Interviewer: The target is a DUF559 domain-containing protein from Cyanobacteriota: MNNPSLYKMTLKQPRKVEWQNLSFSSVSEVKIAQALDRFGILFFPNCRGRLSTTEGRRNRECDFLVCYEGIWGILEVDGEPFHPASRAAEDHKRDGFFLDHGVSVHRFDSNECFNYPDDVVRRFLQRLKRLHSS

The starting nanobody, numbered sequentially along its chain, is: QVQLVETGGGLVQPGGSLKLSCAASGSISDFLRIGWYRQAPGKQRELVATMNANGGTYSEDSVKGRFTISRDNAKNTVYLQMNSLKPEDTAVYYCNALARDDLFTQYWGQGTQVTVSS

Modelled complex:
Amino acid sequence: MNNPSLYKMTLKQPRKVEWQNLSFSSVSEVKIAQALDRFGILFFPNCRGRLSTTEGRRNRECDFLVCYEGIWGILEVDGEPFHPASRAAEDHKRDGFFLDHGVSVHRFDSNECFNYPDDVVRRFLQRLKRLHSS
Amino acid sequence: QVQLVETGGGLVQPGGSLKLSCAASGSISDFLRIGWYRQAPGKQRELVATMNANGGTYSEDSVKGRFTISRDNAKNTVYLQMNSLKPEDTAVYYCNALARDDLFTQYWGQGTQVTVSS
Repeated sequence: MNNPSLYKMTLKQPRKVEWQNLSFSSVSEVKIAQALDRFGILFFPNCRGRLSTTEGRRNRECDFLVCYEGIWGILEVDGEPFHPASRAAEDHKRDGFFLDHGVSVHRFDSNECFNYPDDVVRRFLQRLKRLHSS
Repeated sequence: QVQLVETGGGLVQPGGSLKLSCAASGSISDFLRIGWYRQAPGKQRELVATMNANGGTYSEDSVKGRFTISRDNAKNTVYLQMNSLKPEDTAVYYCNALARDDLFTQYWGQGTQVTVSS
């Protein structure tokens, strides 16, 4: 399943999971949304941002755009934690574009998000505050 | 340091009610989230009900409609009203609070035993 062209062309959309009239790509994302709700945190799921990249102005999606006490950050649920090195490099490059706009990106394994969503959100918040408190 | 003390556990028959209390040594309005977890013998600790700083509440599906979380800010106390108790509700119930400090420090109480048995 490592053929990017086939993956782009023919794969059916994953089944959407609904919660509180919001749509998510996975149950792990629903677990994170529920944890954010329990923490009382403003979040924007499945956000499409428009930003500058090395190839010009582009649209980029994120799983969760979160604002905590005026600090903005992205929480990403990573369903393929052991993906190829070329994919890891693409993710790092994409994160850099968001960071250039002042928005940090924080990735968490999908299995961890499913099993320990409250801990994931707590660690995400810790990272946000550390980056903006130094 | 914040201390949390649970009270109100005990033995109760199926269908009965109990009200748990969690008294905090500091202001409970300073927590991002406070609530209740439970742990049955041989099982992992699981979330039961929480209340966030904005007053929003959440309950696990298995206790929805039976358990109600509430608070009294003047007494720095959070409550869990437990109605229609079932044998599967038997567990040690723990109060848990998440501070609004830079580390989001977690505090845990000592736990109170709830046993639902005829």

Designer: All structures and outcomes here are model predictions; none comes from an experiment.

Interviewer: The first step pairs Y58→R in the binder's CDR2 with D102→S in CDR3. How does it do?

Designer: It comes out far behind in the prediction, so the starting design remains the parent, our best so far. Y58 lies against the target's R38, and D102 forms a salt bridge with the target's K129; the variant cannot be placed reliably. Putting a positive charge beside an arginine and removing a salt bridge could both hurt, but their effects can't be separated.

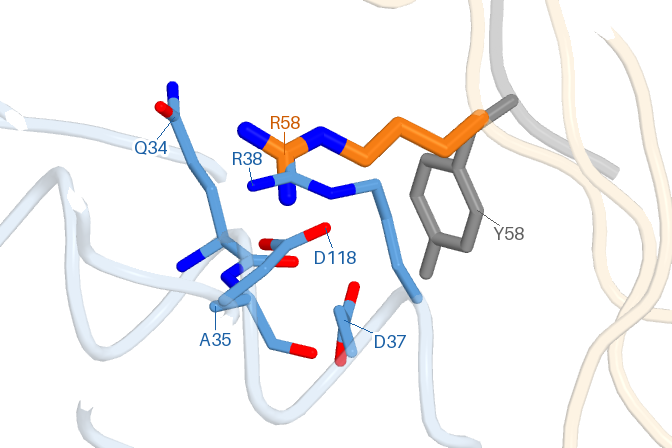
Y58→R, with the variant laid onto the parent's pose near Q34, A35, D37, R38 and D118; old side chains are gray, new ones orange and target residues blue. In every panel, a dashed line is a polar contact in that particular model; the text goes by what most predictions agree on, which may be fewer bonds.

Interviewer: What about Q106→H, in CDR3?

Designer: That also falls far behind, and is dropped. The glutamine only grazes the target's R122, yet with histidine the model finds no convincing way to dock the binder. So faint a contact doesn't explain so large a loss.

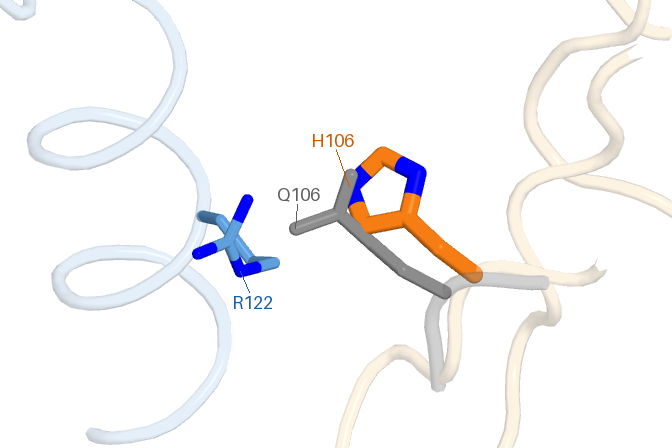
Q106→H beside the target's R122.

Interviewer: And T50→N, in CDR2?

Designer: The prediction puts it behind the parent, which stays. Threonine brushes the target's R38, while the asparagine variant has no dependable placement. Threonine's branched side chain suits a strand, so it may help hold this part of the binder in shape.

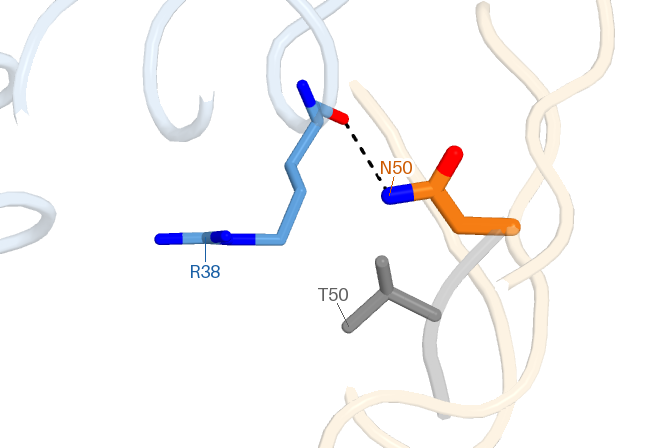
T50→N next to the target's R38.

Interviewer: Staying in CDR2, what does N54→L do?

Designer: It comes out level, so we keep asparagine. Both side chains just skim the target's G40. A glycine offers little surface to bury, which may be why the more hydrophobic leucine gains nothing.

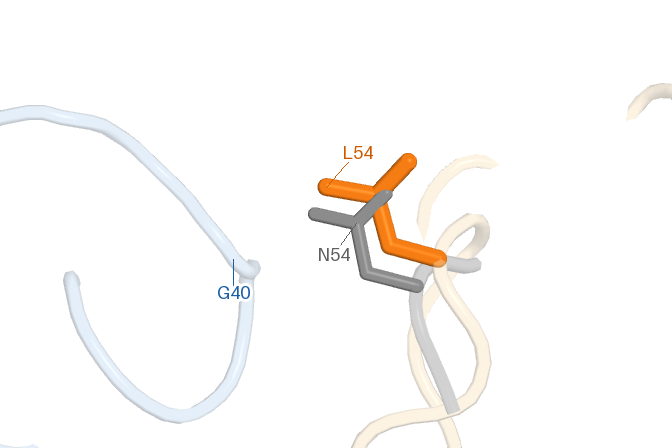
N54→L near the target's G40.

Interviewer: How does L98→I fare, at the base of CDR3?

Designer: It comes out far ahead in the prediction and becomes the parent. Isoleucine rests against the target's F39 and R122, just as leucine does. The differences lie elsewhere: the binder's N52 now meets F39, and its F104 trades packing against R122 for a backbone hydrogen bond to it. Isoleucine branches closer to the backbone, and I infer that this shape seats the loops better while keeping a hydrophobic partner for F39.

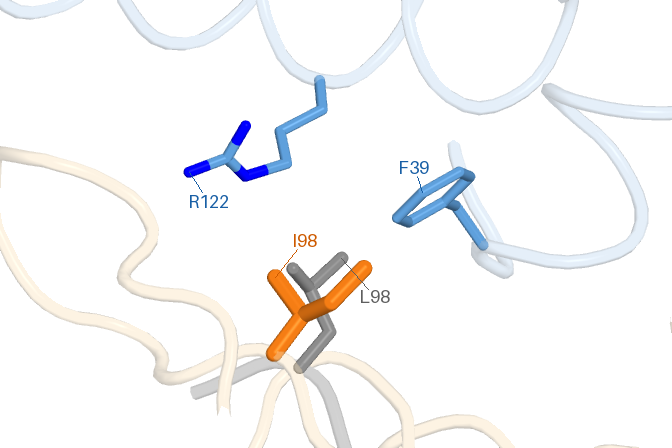
L98→I with the target's F39 and R122.

Interviewer: On that parent, what happens with Q106→W?

Designer: It lands behind and isn't kept. Tryptophan lies against the target's R122, which glutamine hardly reaches. The binder's L103 also gains a backbone hydrogen bond to R122, and F104 packs against it again. These contacts don't account for the setback, but they show that more contact need not mean stronger predicted binding.

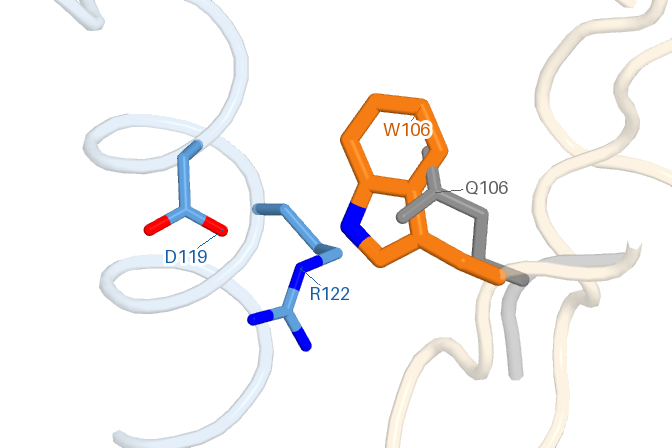
Q106→W with the target's D119 and R122.

Interviewer: Next come Y58→A and L103→V together, in CDR2 and CDR3.

Designer: The pair comes out behind, and the parent stands. Alanine still touches the target's R38, the binder's R33 now presses against R38 too, and valine keeps leucine's backbone hydrogen bond to the target's Q126. Losing the broad ring at 58 is a plausible cost, though I can't rule out the valine.

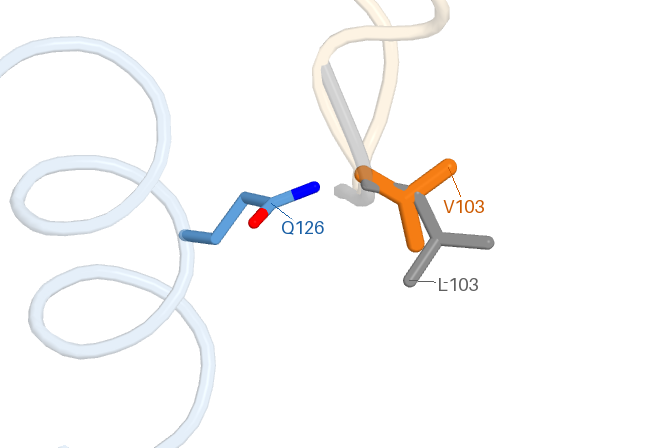
L103→V beside the target's Q126.

Interviewer: What about Y58→F on its own?

Designer: It finishes about even with the parent, so tyrosine stays. Phenylalanine lies against the target's R38 as tyrosine does. That suggests the hydroxyl is dispensable and the useful part is the ring, whose face is a natural partner for arginine's flat, charged tip.

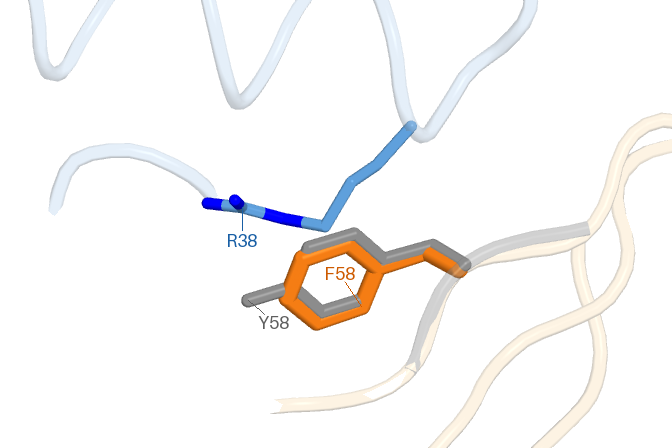
Y58→F against the target's R38.

Interviewer: The next step combines R33→F in CDR1 with F104→Q in CDR3.

Designer: That comes out far behind and is discarded. At 33, phenylalanine keeps the contact with the target's F39, but sheds both arginine's salt bridge to D118 and its closeness to the like-charged R38. The binder's F104 nestles among the target's Y68, L125, Q126 and K129 and makes a backbone hydrogen bond with R122. Glutamine instead leans on the target's R123 and hydrogen-bonds to its backbone.

The rest of CDR3 rearranges: L103 takes over the target's Y68 and L125, R100 gains a backbone hydrogen bond to K129, and D102 loses its salt bridge. I suspect the loop has lost its hydrophobic anchor, although neither swap is isolated.

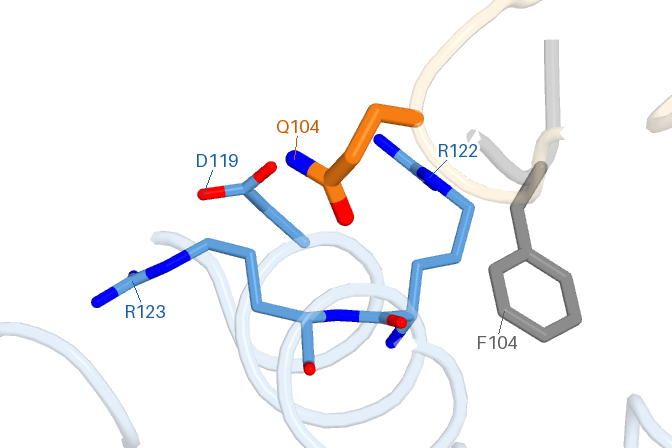
F104→Q, with the old binder laid onto the new pose near the target's D119, R122 and R123.

Interviewer: And T50→H with Y58→N, both in CDR2?

Designer: The prediction leaves them far behind, so neither is kept. Histidine reaches the target's R38 more fully than threonine, but asparagine at 58 loses tyrosine's hold on it and finds no lasting partner. The binder's framework residue L47 also leaves R38, and its N52 leaves F39. Crowding at 50, the missing ring at 58, or both could be responsible.

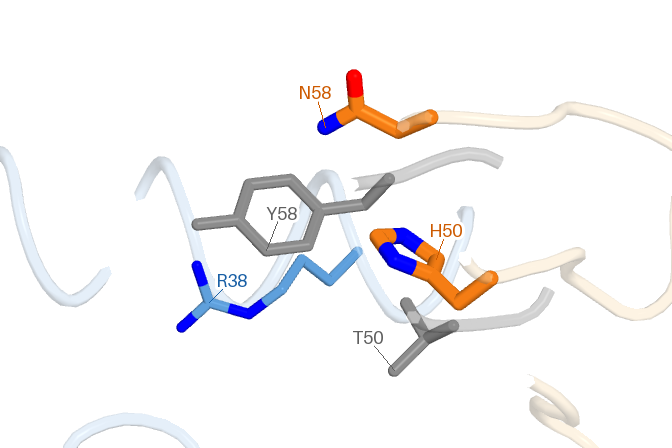
Y58→N and T50→H around the target's R38.

Interviewer: What does R33→L do by itself?

Designer: It comes out ahead, giving us a new parent. Leucine keeps the contact with the target's F39 and gives up the salt bridge to D118, but it also removes a positive charge from beside the target's R38. The binder's N52 leaves G40 and hydrogen-bonds to the R38 backbone, while its F104 packs against R122 once more. Relieving the repulsion appears to be worth more than the salt bridge.

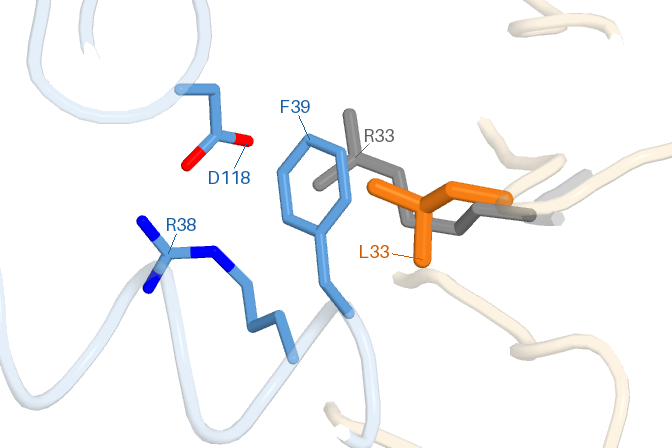
R33→L among the target's R38, F39 and D118.

Interviewer: From there, how does I98→R do?

Designer: It drops far behind, and isoleucine stays. Arginine still meets the target's R122, now as a like charge, and loses F39. The binder's L47 comes off R38, and L103 and F104 lose their backbone hydrogen bonds to the target's Q126 and R122. New contacts appear, from the binder's N52 and N54 to G40 and from D101 to K129, but evidently don't compensate. Repulsion and the loss of hydrophobic packing are the likely causes.

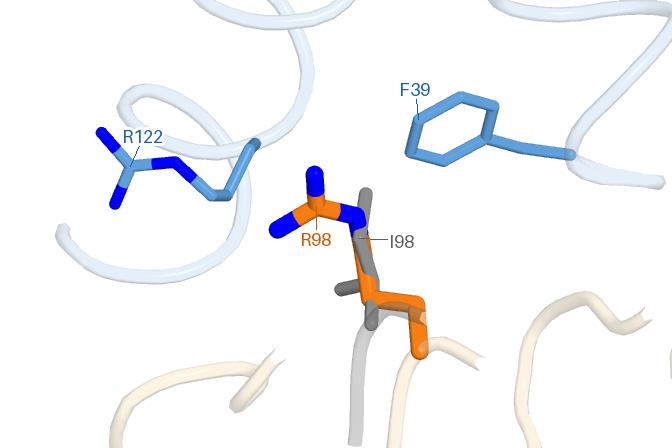
I98→R with the target's F39 and R122.

Interviewer: And Y58→K?

Designer: This one comes out behind and is set aside. Lysine abandons the target's R38 and only grazes its W19. The binder's T50 closes in on R38, and N54 hydrogen-bonds to the target's G40 backbone. As a lone swap, it supports the idea that R38 prefers an aromatic neighbor here to another positive charge.

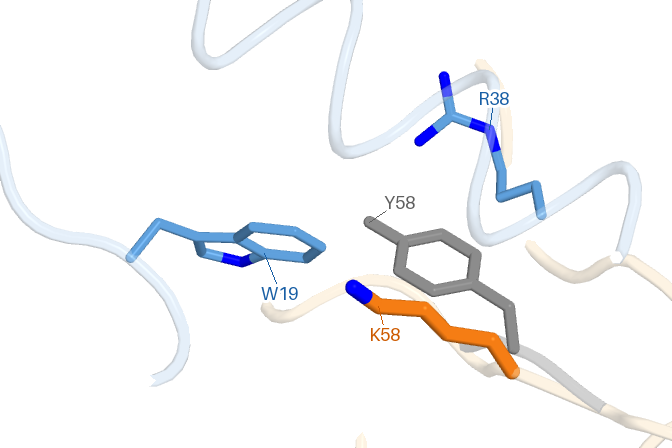
Y58→K with the target's W19 and R38.

Interviewer: What about L32→K, in CDR1?

Designer: It trails far behind in the prediction, so the parent holds. Leucine sits against the target's F39, and with lysine no trustworthy arrangement of the complex emerges. The target is hydrophobic here, so a charged group would probably lose its surrounding water with little in return.

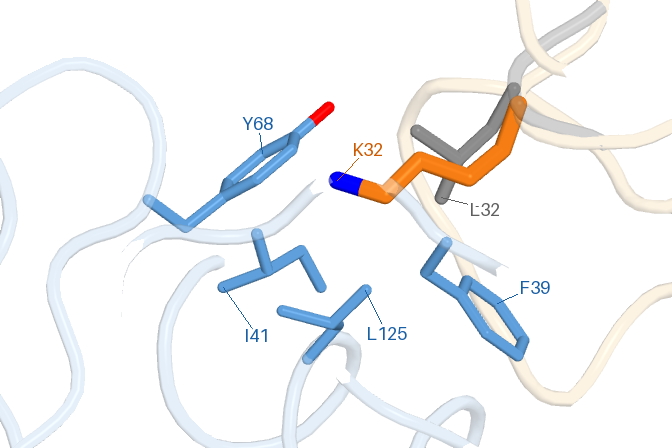
L32→K, with the variant laid onto the parent's pose near the target's F39, I41, Y68 and L125.

Interviewer: Back in CDR2, how does N54→S turn out?

Designer: It roughly ties with the parent and isn't adopted. Serine loses asparagine's faint touch on the target's G40, while the binder's L33 picks up R38. Along with the leucine result, that suggests 54 carries little of the interface directly.

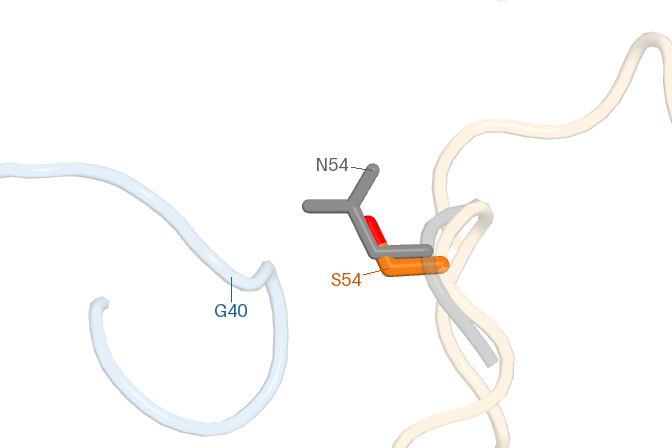
N54→S near the target's G40.

Interviewer: And N54→F together with G56→N, in the same loop?

Designer: They come out ahead in the prediction, and both pass into the new parent. Phenylalanine only skims the target's G40, as asparagine does, and position 56 makes no consistent contact with the target before or after. The contacts don't explain the gain. A change in the loop's shape or flexibility is possible, but neither swap can be credited alone.

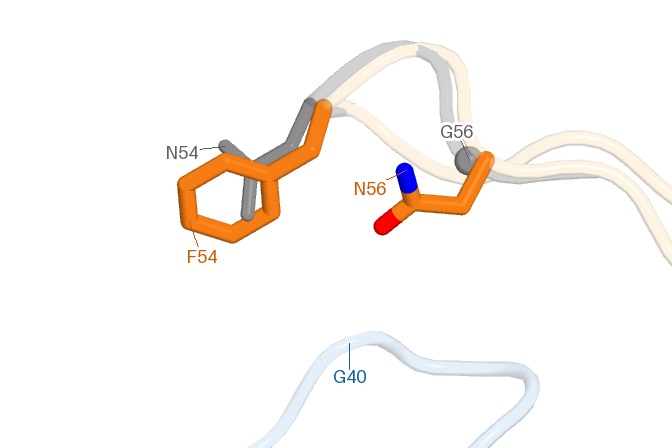
N54→F and G56→N near the target's G40.

Interviewer: What happens with L103→K, in CDR3?

Designer: It comes out on a par, so leucine remains. The hydrogen bond to the target's Q126 survives, and the binder's Q106 settles against R122. Because that bond uses the binder's backbone, the side chain at 103 can probably vary without disturbing it.

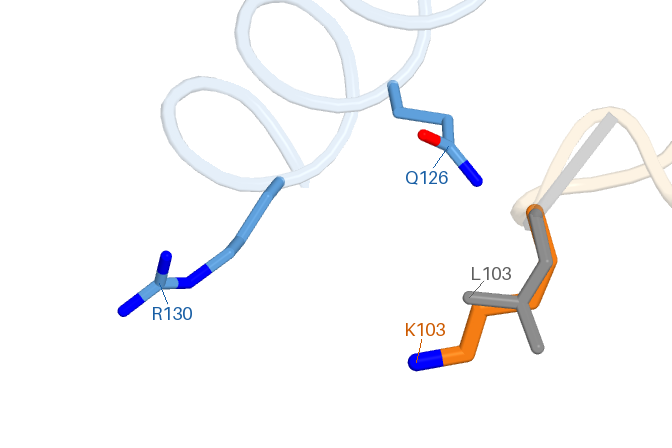
L103→K with the target's Q126 and R130.

Interviewer: And N52→Y, in CDR2?

Designer: The prediction places it far behind, and it is dropped. Asparagine hydrogen-bonds to the backbone of the target's R38 and fits against F39; with tyrosine, the binder's placement becomes uncertain. The ring is probably too large for that space and unable to reproduce the bond.

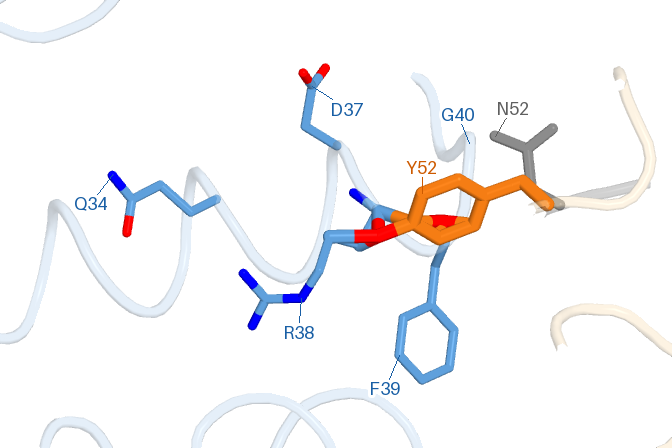
N52→Y among the target's Q34, D37, R38, F39 and G40.

Interviewer: Which design is best overall?

Designer: The one carrying L98→I, R33→L, N54→F and G56→N. It comes out far ahead of the start, with a confidently predicted interface. Its sequence is: QVQLVETGGGLVQPGGSLKLSCAASGSISDFLLIGWYRQAPGKQRELVATMNAFGNTYSEDSVKGRFTISRDNAKNTVYLQMNSLKPEDTAVYYCNAIARDDLFTQYWGQGTQVTVSS

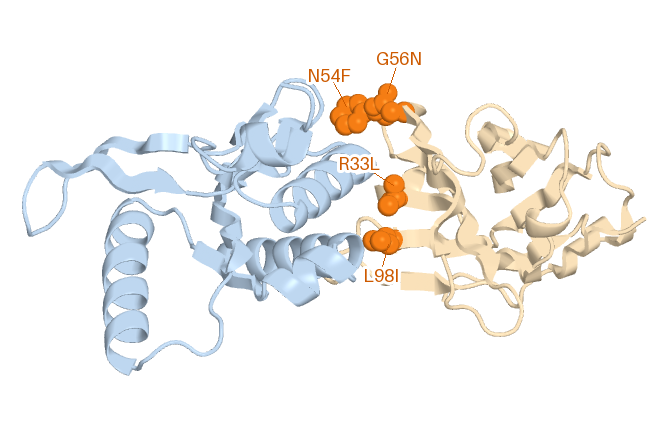
The whole final complex, with the target pale blue, the binder pale orange and the side chains that differ from the start as orange spheres.

Interviewer: So what does this target want from a binder?

Designer: The predictions favor hydrophobic side chains around the target's F39, supplied by the binder's L32, L33 and I98, with isoleucine much preferred to leucine at 98. For the target's R38, they favor uncharged neighbors: L33, L47, an aromatic ring at 58, either tyrosine or phenylalanine, and the compact N52 bonding to its backbone.

In CDR3, the favored design sets F104 among the target's Y68, R122, L125, Q126 and K129, with backbone hydrogen bonds from 103 and 104 and salt bridges from R100 to the target's E69 and from D102 to K129. A large hydrophobic side chain at 104 looks important, but that residue and D102 change only in paired swaps, and R100 is untested. Positions 54 and 103 appear tolerant, and F54 with N56 is favored as a pair.

The predictions argue against positive charge at the binder's 32, 33, 58 and 98, close to the target's F39, R38 and R122, even where it buys a salt bridge. They also disfavor a bulky ring at 52, and prefer T50 and Q106 to the replacements tried, light as their contacts are.